# Fitting a Minibinder to a DUF596 Protein

An exposed isoleucine stands out on one helix of our target, a DUF596 domain-containing protein from Pasteurellaceae. It offers a binder both a branched side chain for packing and a backbone for hydrogen bonding. Nothing here is measured: every structure and outcome is a computer prediction.

Target sequence: MLEKMSEAQYKRIVEENRGLVLDGLFANFQECYGDIRDKPEIKEMFLELMADLMKTGELKLATKGKFLEGSIEEQIDLFRQAWPDHYDDKELEYDIDHLWWITYAPAGAVWIWEDGYEDWT

Starting minibinder, 75 residues: MKKYYKFENRGVFIEISDEDVIVYLRIKDKKYVYYFPKEESKKVIEDLFNSPNAVLEPIEEVPEDLLELGKEILN

Backbone model:
């Protein structure tokens, strides 16, 4: 099962990627912790990172200019439901590194800064 | 005849022709090129234009540095 990220790992990932689109955040996450094709646990580890960022108020999810509704867990479950059942970078729907995030993912990132500024990606 | 589109406020550019669809990505300092042949073009176009995050605008041309990368990768 997935292990919790250490506080140091969490801070490093967040500090280096604040303001980045989700597909970019995911790509950098994999560079640090492993390729999802080799380590299927990367899926749930990344979703946990998203949930933690939402719990701290640093990240919100939005589509078509509107924030997603529902609890954090309900919003993360949308990503679980939409997540591809296999990966293939030659097919848009299965390109988990980039094109899936652009086309099939339920939402994109809005980063919330300490002064309340909303950084829409 | 080629047609070009860009996702509003994103580094995503699309080149559509009768023969294929090419998608160019710019994320921070990294660039990516995806090629989709004719038999896949209809589905790819539908997925891109119907994307929940799609606000596509016609443009005159994809940025030159992305086009050059496409030439290197796609030969």
């Amino acid at each position: 099962m997935l292990e919790k990220m250490s506080e140091a790992q969490y801070k490093r990932i967040v500090e280096e990627n604040r303001g980045l689109v989700l597909d970019g955040l995911f790509a950098n996450f994999q560079e640090c912790y492993g390729d999802i094709r080799d380590k299927p646990e990367i899926k749930e580890m990344f979703l946990e990172l998203m949930a933690d960022l939402m719990k701290t108020g640093e990240l919100k999810l939005a589509t078509k200019g509107k924030f997603l509704e529902g609890s954090i867990e309900e919003q993360i479950d949308l990503f679980r439901q939409a997540w591809p059942d296999h990966y293939d970078d030659k097919e848009l729907e299965y390109d988990i590194d980039h094109l899936w995030w652009i086309t099939y993912a339920p939402a994109g990132a809005v980063w919330i800064w300490e002064d309340g500024y909303e950084d829409w990606t | 005849m080629k047609k070009y589109y860009k996702f509003e406020n994103r580094g995503v550019f699309i080149e559509i022709s009768d023969e294929d669809v090419i998608v160019y990505l710019r994320i921070k300092d990294k660039k990516y090129v995806y090629y989709f042949p004719k038999e896949e073009s209809k589905k790819v176009i539908e997925d891109l234009f119907n994307s929940p995050n799609a606000v596509l605008e016609p443009i005159e041309e994809v940025p030159e540095d992305l086009l050059e990368l496409g030439k290197e990768i796609l030969n």

That isoleucine is I102. The binder lays its sheet across it and the nearby target residues H98 and L99, while the binder's first helix meets target L92 and Y104. Each round alters the working design, meaning the best binder so far, and changed positions always belong to the binder.

## Round 1: Position 51

Changing S to V at position 51 is predicted to be harmful. This loop serine hydrogen-bonds to the backbone of target I102, and with valine the model cannot place the binder reliably. Valine has no hydroxyl, so the missing bond is a plausible cause.

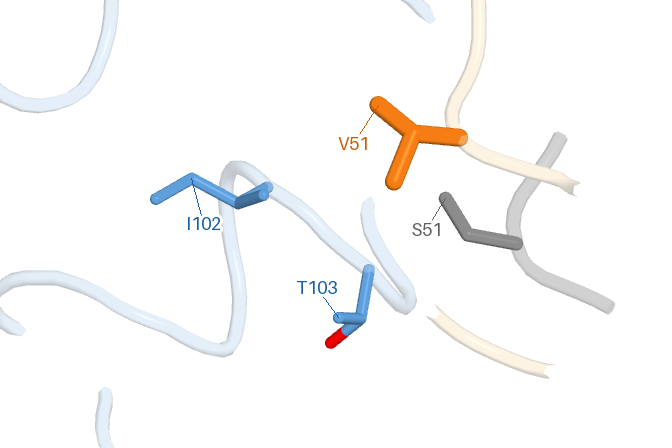
S to V at position 51 beside target I102 and T103, with the old side chain gray, the new one orange and target residues blue. Only one of the repeated predictions is pictured each time, with dashes for its possible hydrogen bonds; the text follows the consensus of the predictions, so the two can differ.

## Round 2: Position 36

With F to N at position 36, the design is less likely to bind, by the model. The phenylalanine, on strand 4, rests against target L99, whereas the variant finds no dependable docking arrangement. A small polar amide is probably a poor partner for leucine.

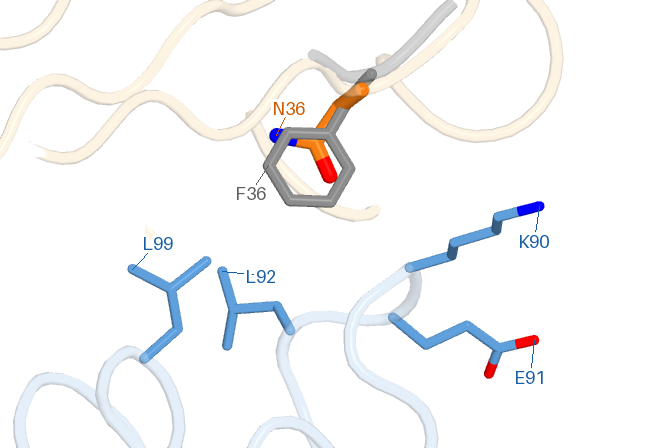
F to N at position 36, overlaid on the earlier pose, with target K90, E91, L92 and L99.

## Round 3: Positions 30 and 43

Combining K to R at position 30 with K to Y at position 43 is predicted to be harmful. Binder K30, on strand 4, forms a salt bridge with target E31, and binder K43, on helix 1, hydrogen-bonds to target Y104. The variant's placement is uncertain, and neither change can be blamed separately.

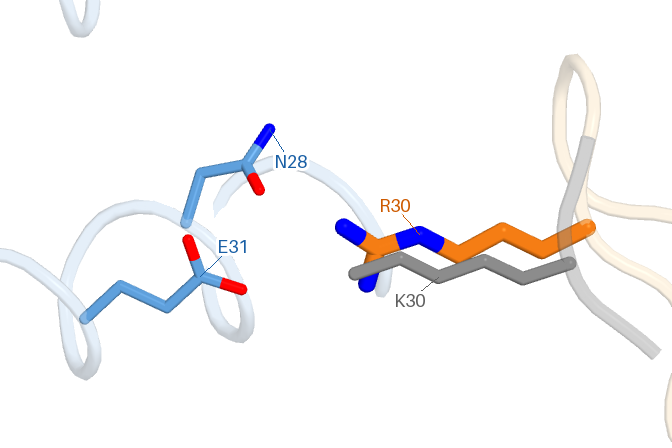
K to R at position 30, with target N28 and E31.

## Round 4: Position 51

The model finds S to N at position 51 harmful. Asparagine can form hydrogen bonds, yet like valine it leaves the complex poorly defined. Both are larger than serine, which suggests that reaching the backbone of target I102 takes a small side chain as well as a polar one.

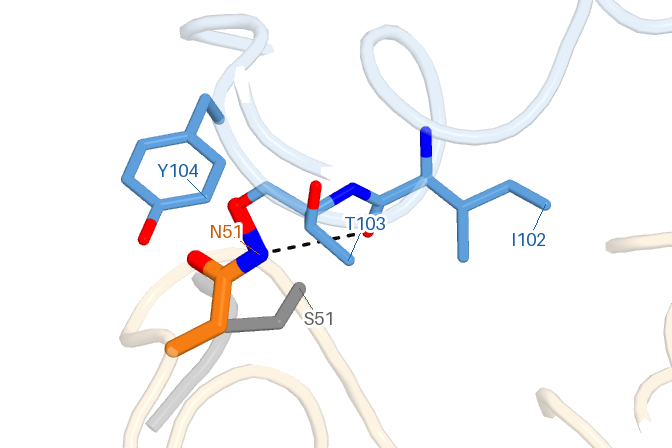
S to N at position 51, with target I102, T103 and Y104.

## Round 5: Position 7

Changing F to V at position 7 is predicted to be harmless. The ring on strand 1 lies against target I102, while valine makes no lasting contact. A new hydrogen bond from binder N53 to the backbone of target W101 may compensate. With no net gain, the starting sequence remains the working design.

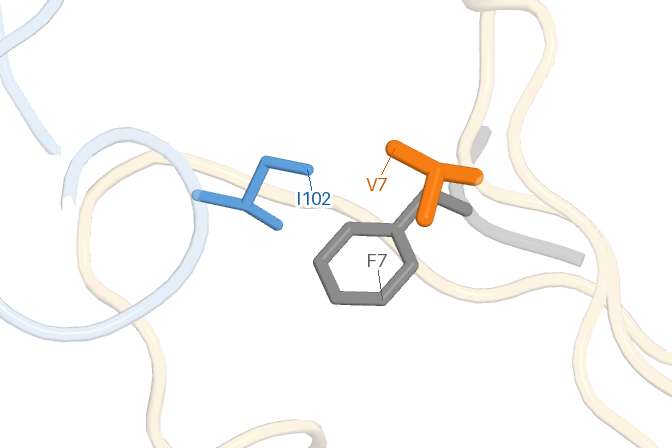
F to V at position 7, with target I102.

## Round 6: Position 40

With E to K at position 40, the design is far more likely to bind, by the model. The glutamate on helix 1 only grazes target K90. Lysine hydrogen-bonds to that residue's backbone, lies against target E91 and forms a salt bridge with it. Reversing the charge probably turns repulsion from this acidic loop into attraction.

Elsewhere, binder I27 and K28 gain contact with target L20, and binder D47 comes near the similarly charged target E93. K40 joins the working design.

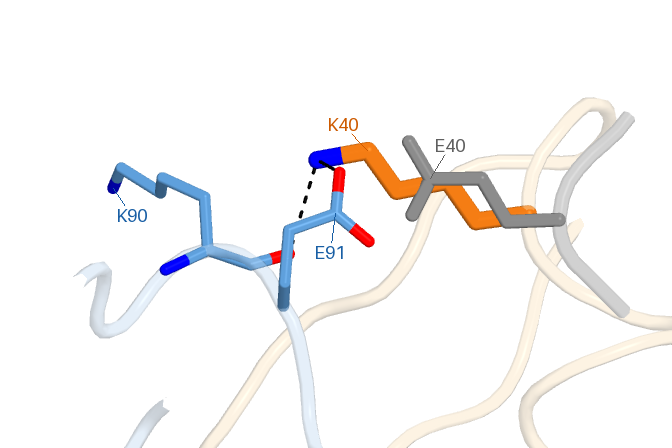
E to K at position 40, with target K90 and E91.

## Round 7: Positions 25 and 54

Together, L to I at position 25 and A to G at position 54 are predicted to be helpful. On strand 3, isoleucine keeps leucine's contacts with target H98 and I102 but gives up L99. Binder V23 now meets that leucine, while binder V12 and I27 reach target I102 and G24, respectively.

Loop position 54 has no stable contact before or after. The sheet may sit more snugly, but the credit cannot be divided, and both changes are carried forward.

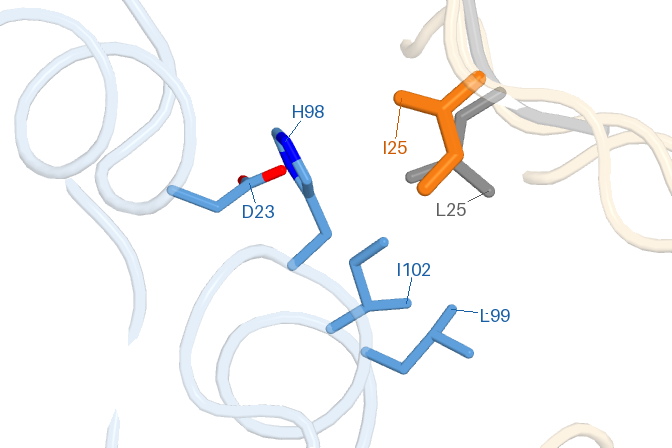
L to I at position 25, with target D23, H98, L99 and I102.

## Round 8: Position 40

Changing K to R at position 40 is predicted to be harmful. Arginine keeps both the bond to the backbone of target K90 and the salt bridge with target E91, so the local contacts do not explain the result. Farther away, binder V23 loses touch with target L99. Lysine stays.

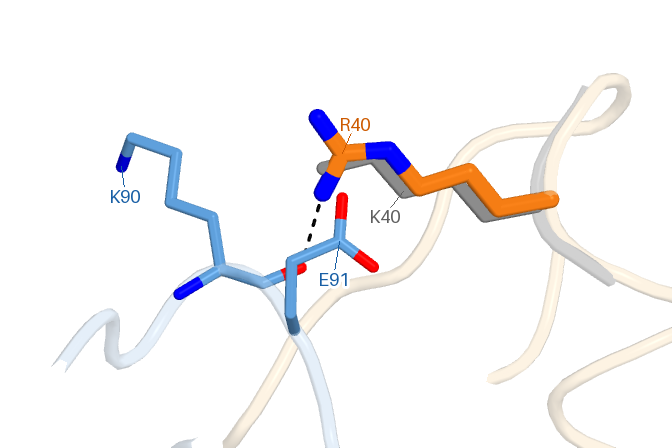
K to R at position 40, with target K90 and E91.

## Round 9: Position 44

By the model, V to L at position 44 makes binding far less likely. Valine on helix 1 just brushes target L92, and leucine presses against it. However, binder F36 trades target L92 for K90, and binder V12 loses target I102. The extra bulk seems to win its contact by disturbing the packing around it.

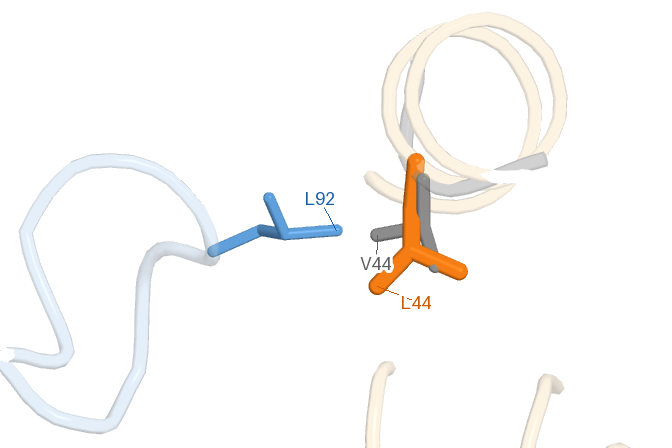
V to L at position 44, with target L92.

## Round 10: Positions 7 and 40

Pairing F to Y at position 7 with K to G at position 40 is predicted to be harmful. Tyrosine still covers target I102, but glycine reaches neither target K90 nor E91. Binder V12 and V23 also lose their contacts. The missing lysine is the likelier cause, though this round does not isolate it.

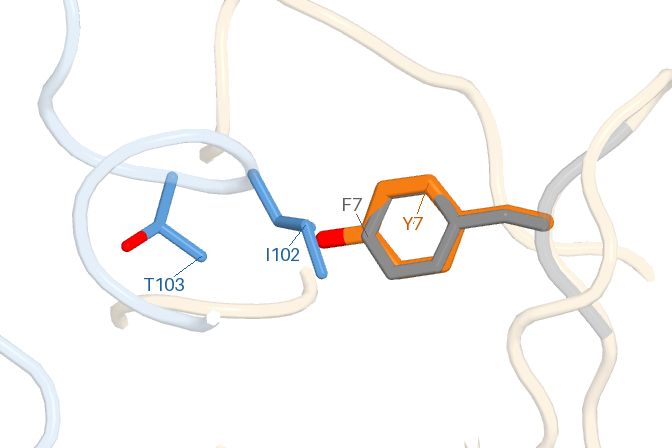
F to Y at position 7, with target I102 and T103.

## Round 11: Position 47

Changing D to Y at position 47 is predicted to be very harmful. Tyrosine preserves this helix position's contact with target L92 and its packing and hydrogen bond with Y104, while removing a negative charge near target E93. Yet binder K43 loses its bond to target Y104, and binder V23 and F36 lose target L99 and L92, respectively. The large ring may crowd its neighbours.

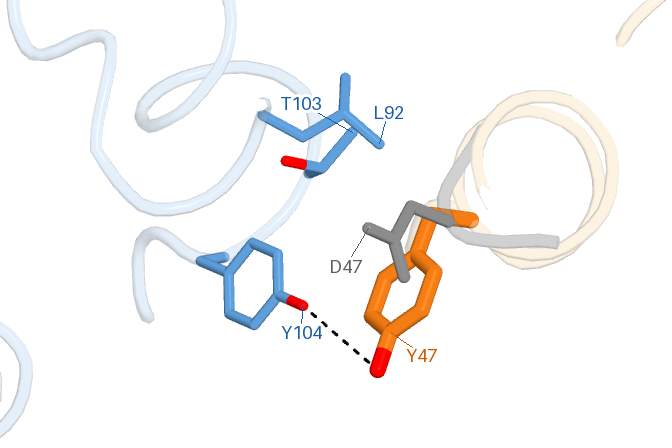
D to Y at position 47, with target L92, T103 and Y104.

## Round 12: Position 34

With Y to I at position 34, the design is much less likely to bind, by the model. On strand 4, isoleucine still touches target H98 and L99, but tyrosine's packing and hydrogen bond with target D95 disappear. Other contacts rearrange, and binder I25 loses target I102. Tyrosine's reach and hydroxyl appear to supply what a shorter hydrocarbon cannot.

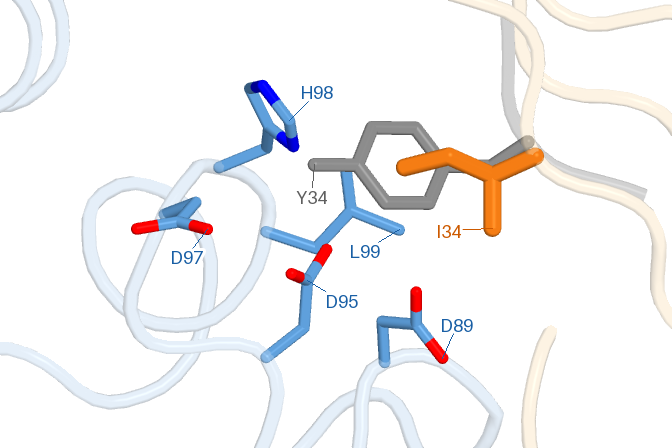
Y to I at position 34, with target residues including D95, H98 and L99.

## Round 13: Position 52

The model finds P to K at position 52 harmless. The loop's backbone keeps its hydrogen bond to target T63 and exchanges its contacts with target K64 for a backbone bond to T103, while binder S51 loses its bond to target I102. Relying on backbone atoms may make position 52 tolerant. The working design retains proline.

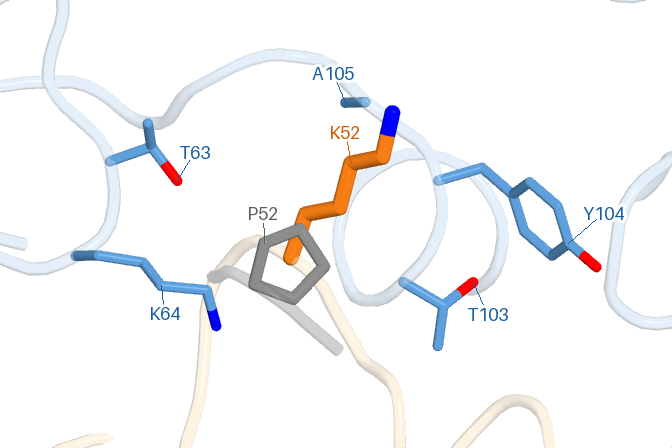
P to K at position 52, with target residues including T63, K64 and T103.

## Round 14: Position 40

Changing K to E at position 40 is predicted to be harmful. The restored glutamate merely skims target K90, with neither the backbone bond nor the salt bridge to target E91. Made alone, this reversal supports the charge argument of round 6.

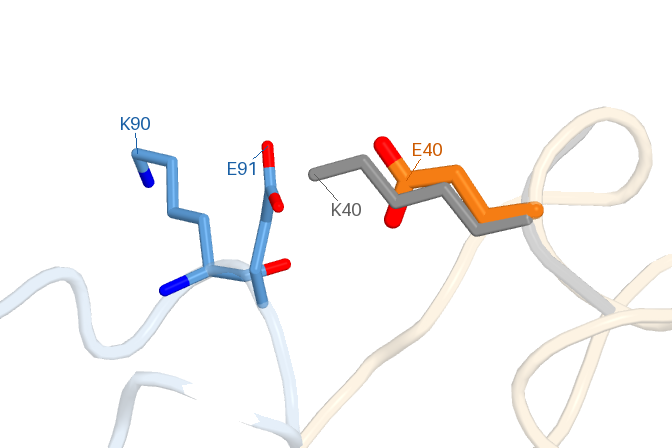
K to E at position 40, with target K90 and E91.

## Round 15: Position 48

By the model, L to D at position 48 leaves the design far less likely to bind. The leucine on helix 1 sits against target L92, and with aspartate no convincing complex emerges. Burying a charge against a hydrophobic side chain is costly, which may be the reason.

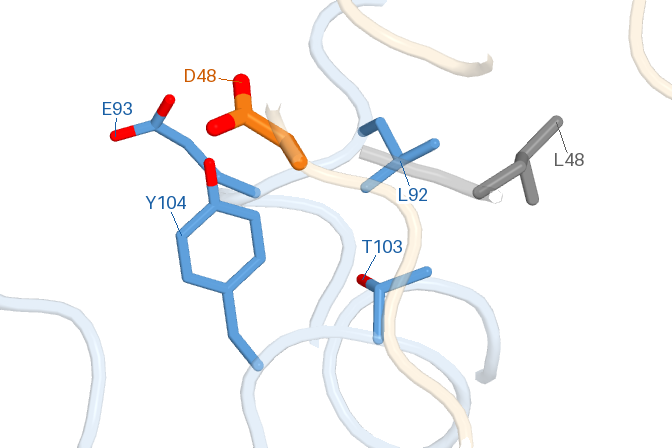
L to D at position 48, overlaid on the earlier pose, with target L92, E93, T103 and Y104.

## Round 16: Positions 28 and 36

Together, K to S at position 28 and F to Q at position 36 are predicted to be very harmful. The loop serine loses lysine's bond to the backbone of target E16 and scarcely reaches target L20. Glutamine gives up the ring's contacts with target L92 and L99, and the binder shifts. This echoes round 2, although either change could contribute.

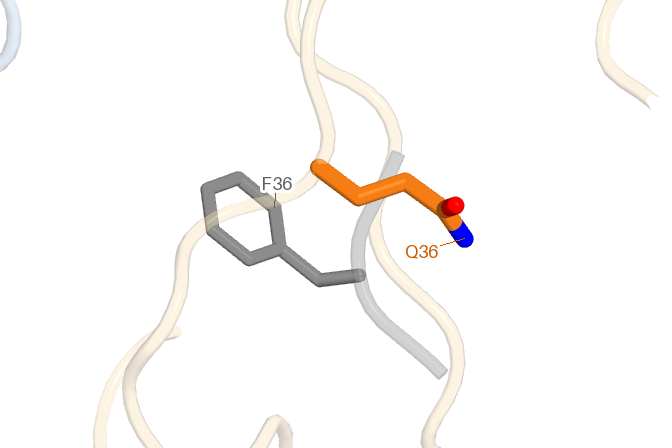
F to Q at position 36, with the old binder overlaid on the new pose and no target residue near enough to draw.

## Round 17: Positions 10 and 40

With R to G at position 10 and K to D at position 40, the model rates binding less likely. Glycine removes the loop arginine's packing against target V21 and its salt bridge with target D23. Aspartate holds neither target K90 nor E91. Both losses of charge pairing may matter, in unknown proportion.

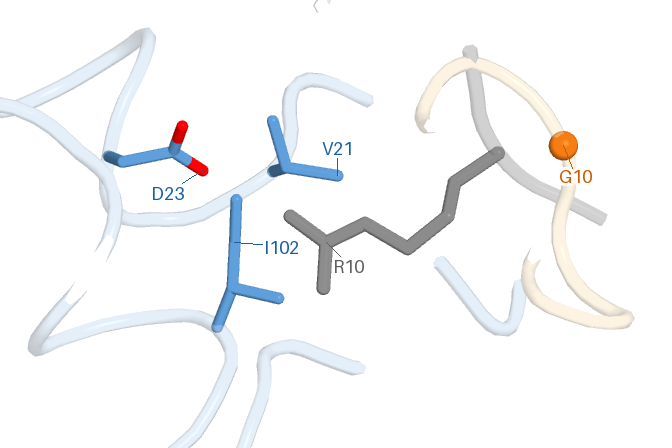
R to G at position 10, with target V21, D23 and I102.

## Round 18: Position 25

Changing I to V at position 25 is predicted to be harmful. Isoleucine nestles against target H98 and I102, whereas valine only grazes these and target D23 and L99. Binder V23 also loses target L99. One carbon shorter, valine probably underfills the space.

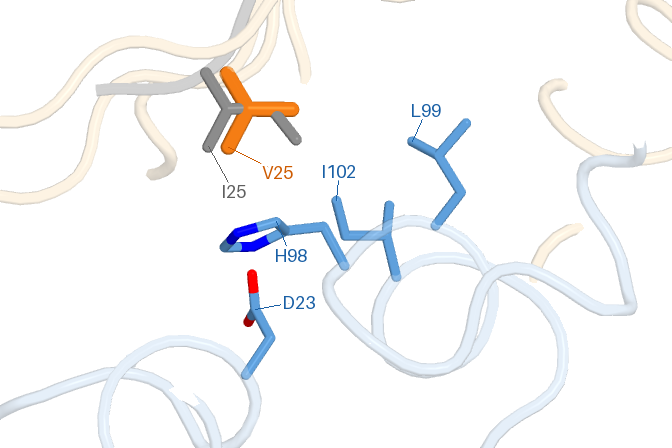
I to V at position 25, with target D23, H98, L99 and I102.

## Round 19: Positions 27 and 47

Combining I to H at position 27 with D to L at position 47 is predicted to be very harmful. On strand 3, histidine keeps target G24 and gains A27 but leaves the hydrophobic L20 and V21. Leucine touches target T103 and Y104, losing target L92 and the hydrogen bond to Y104. Either change may be responsible, and neither is kept.

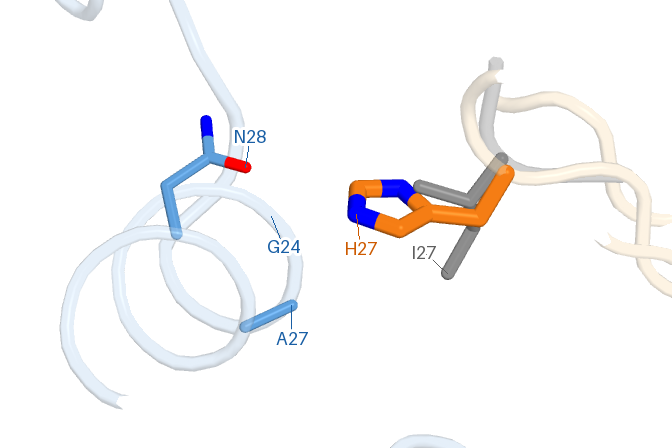
I to H at position 27, with the old binder overlaid on the new pose, beside target G24, A27 and N28.

## What the target wants

The best design comes from round 7 and carries L to I at position 25, E to K at position 40 and A to G at position 54. By the model, it is far more likely to bind than the start, and its interface is predicted with confidence.

Final sequence: MKKYYKFENRGVFIEISDEDVIVYIRIKDKKYVYYFPKEKSKKVIEDLFNSPNGVLEPIEEVPEDLLELGKEILN

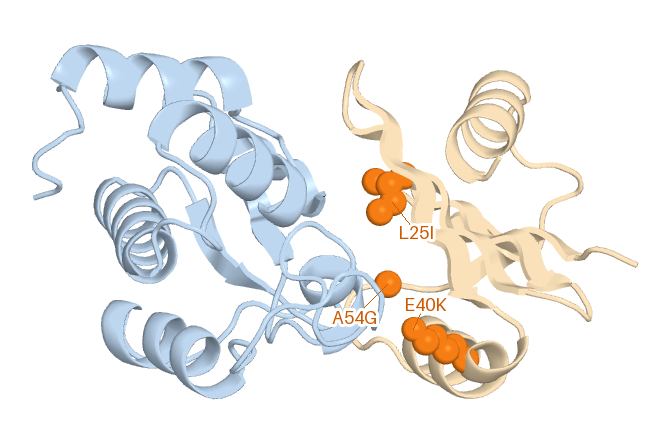
The whole final complex, with the target pale blue, the binder pale orange and side chains that differ from the start as orange spheres.

The predictions favor a closely fitted hydrophobic centre. Binder I25 covers target H98 and I102, binder F36 spans target L92 and L99, and binder L48 also meets target L92. Position 34 is best served by tyrosine, which both packs and hydrogen-bonds to target D95. Binder I27 extends the nonpolar surface to target L20 and V21.

Around that centre, they favor lysine at position 40, facing target K90 and E91, and a small serine at position 51, by the backbone of target I102. Binder R10, K30 and K43 pair with the acidic target D23, E31 and E93, though none is tested alone. Aspartate at position 47 bonds to target Y104 and appears worth keeping despite the nearby negative charge. Positions 7 and 52 each tolerate a quite different side chain.

The predictions argue against polar replacements at positions 36 and 48, extra bulk at 44, 47 and 51, and shorter side chains at 25 and 34. At position 40 they disfavor a negative charge, and even arginine falls short of lysine.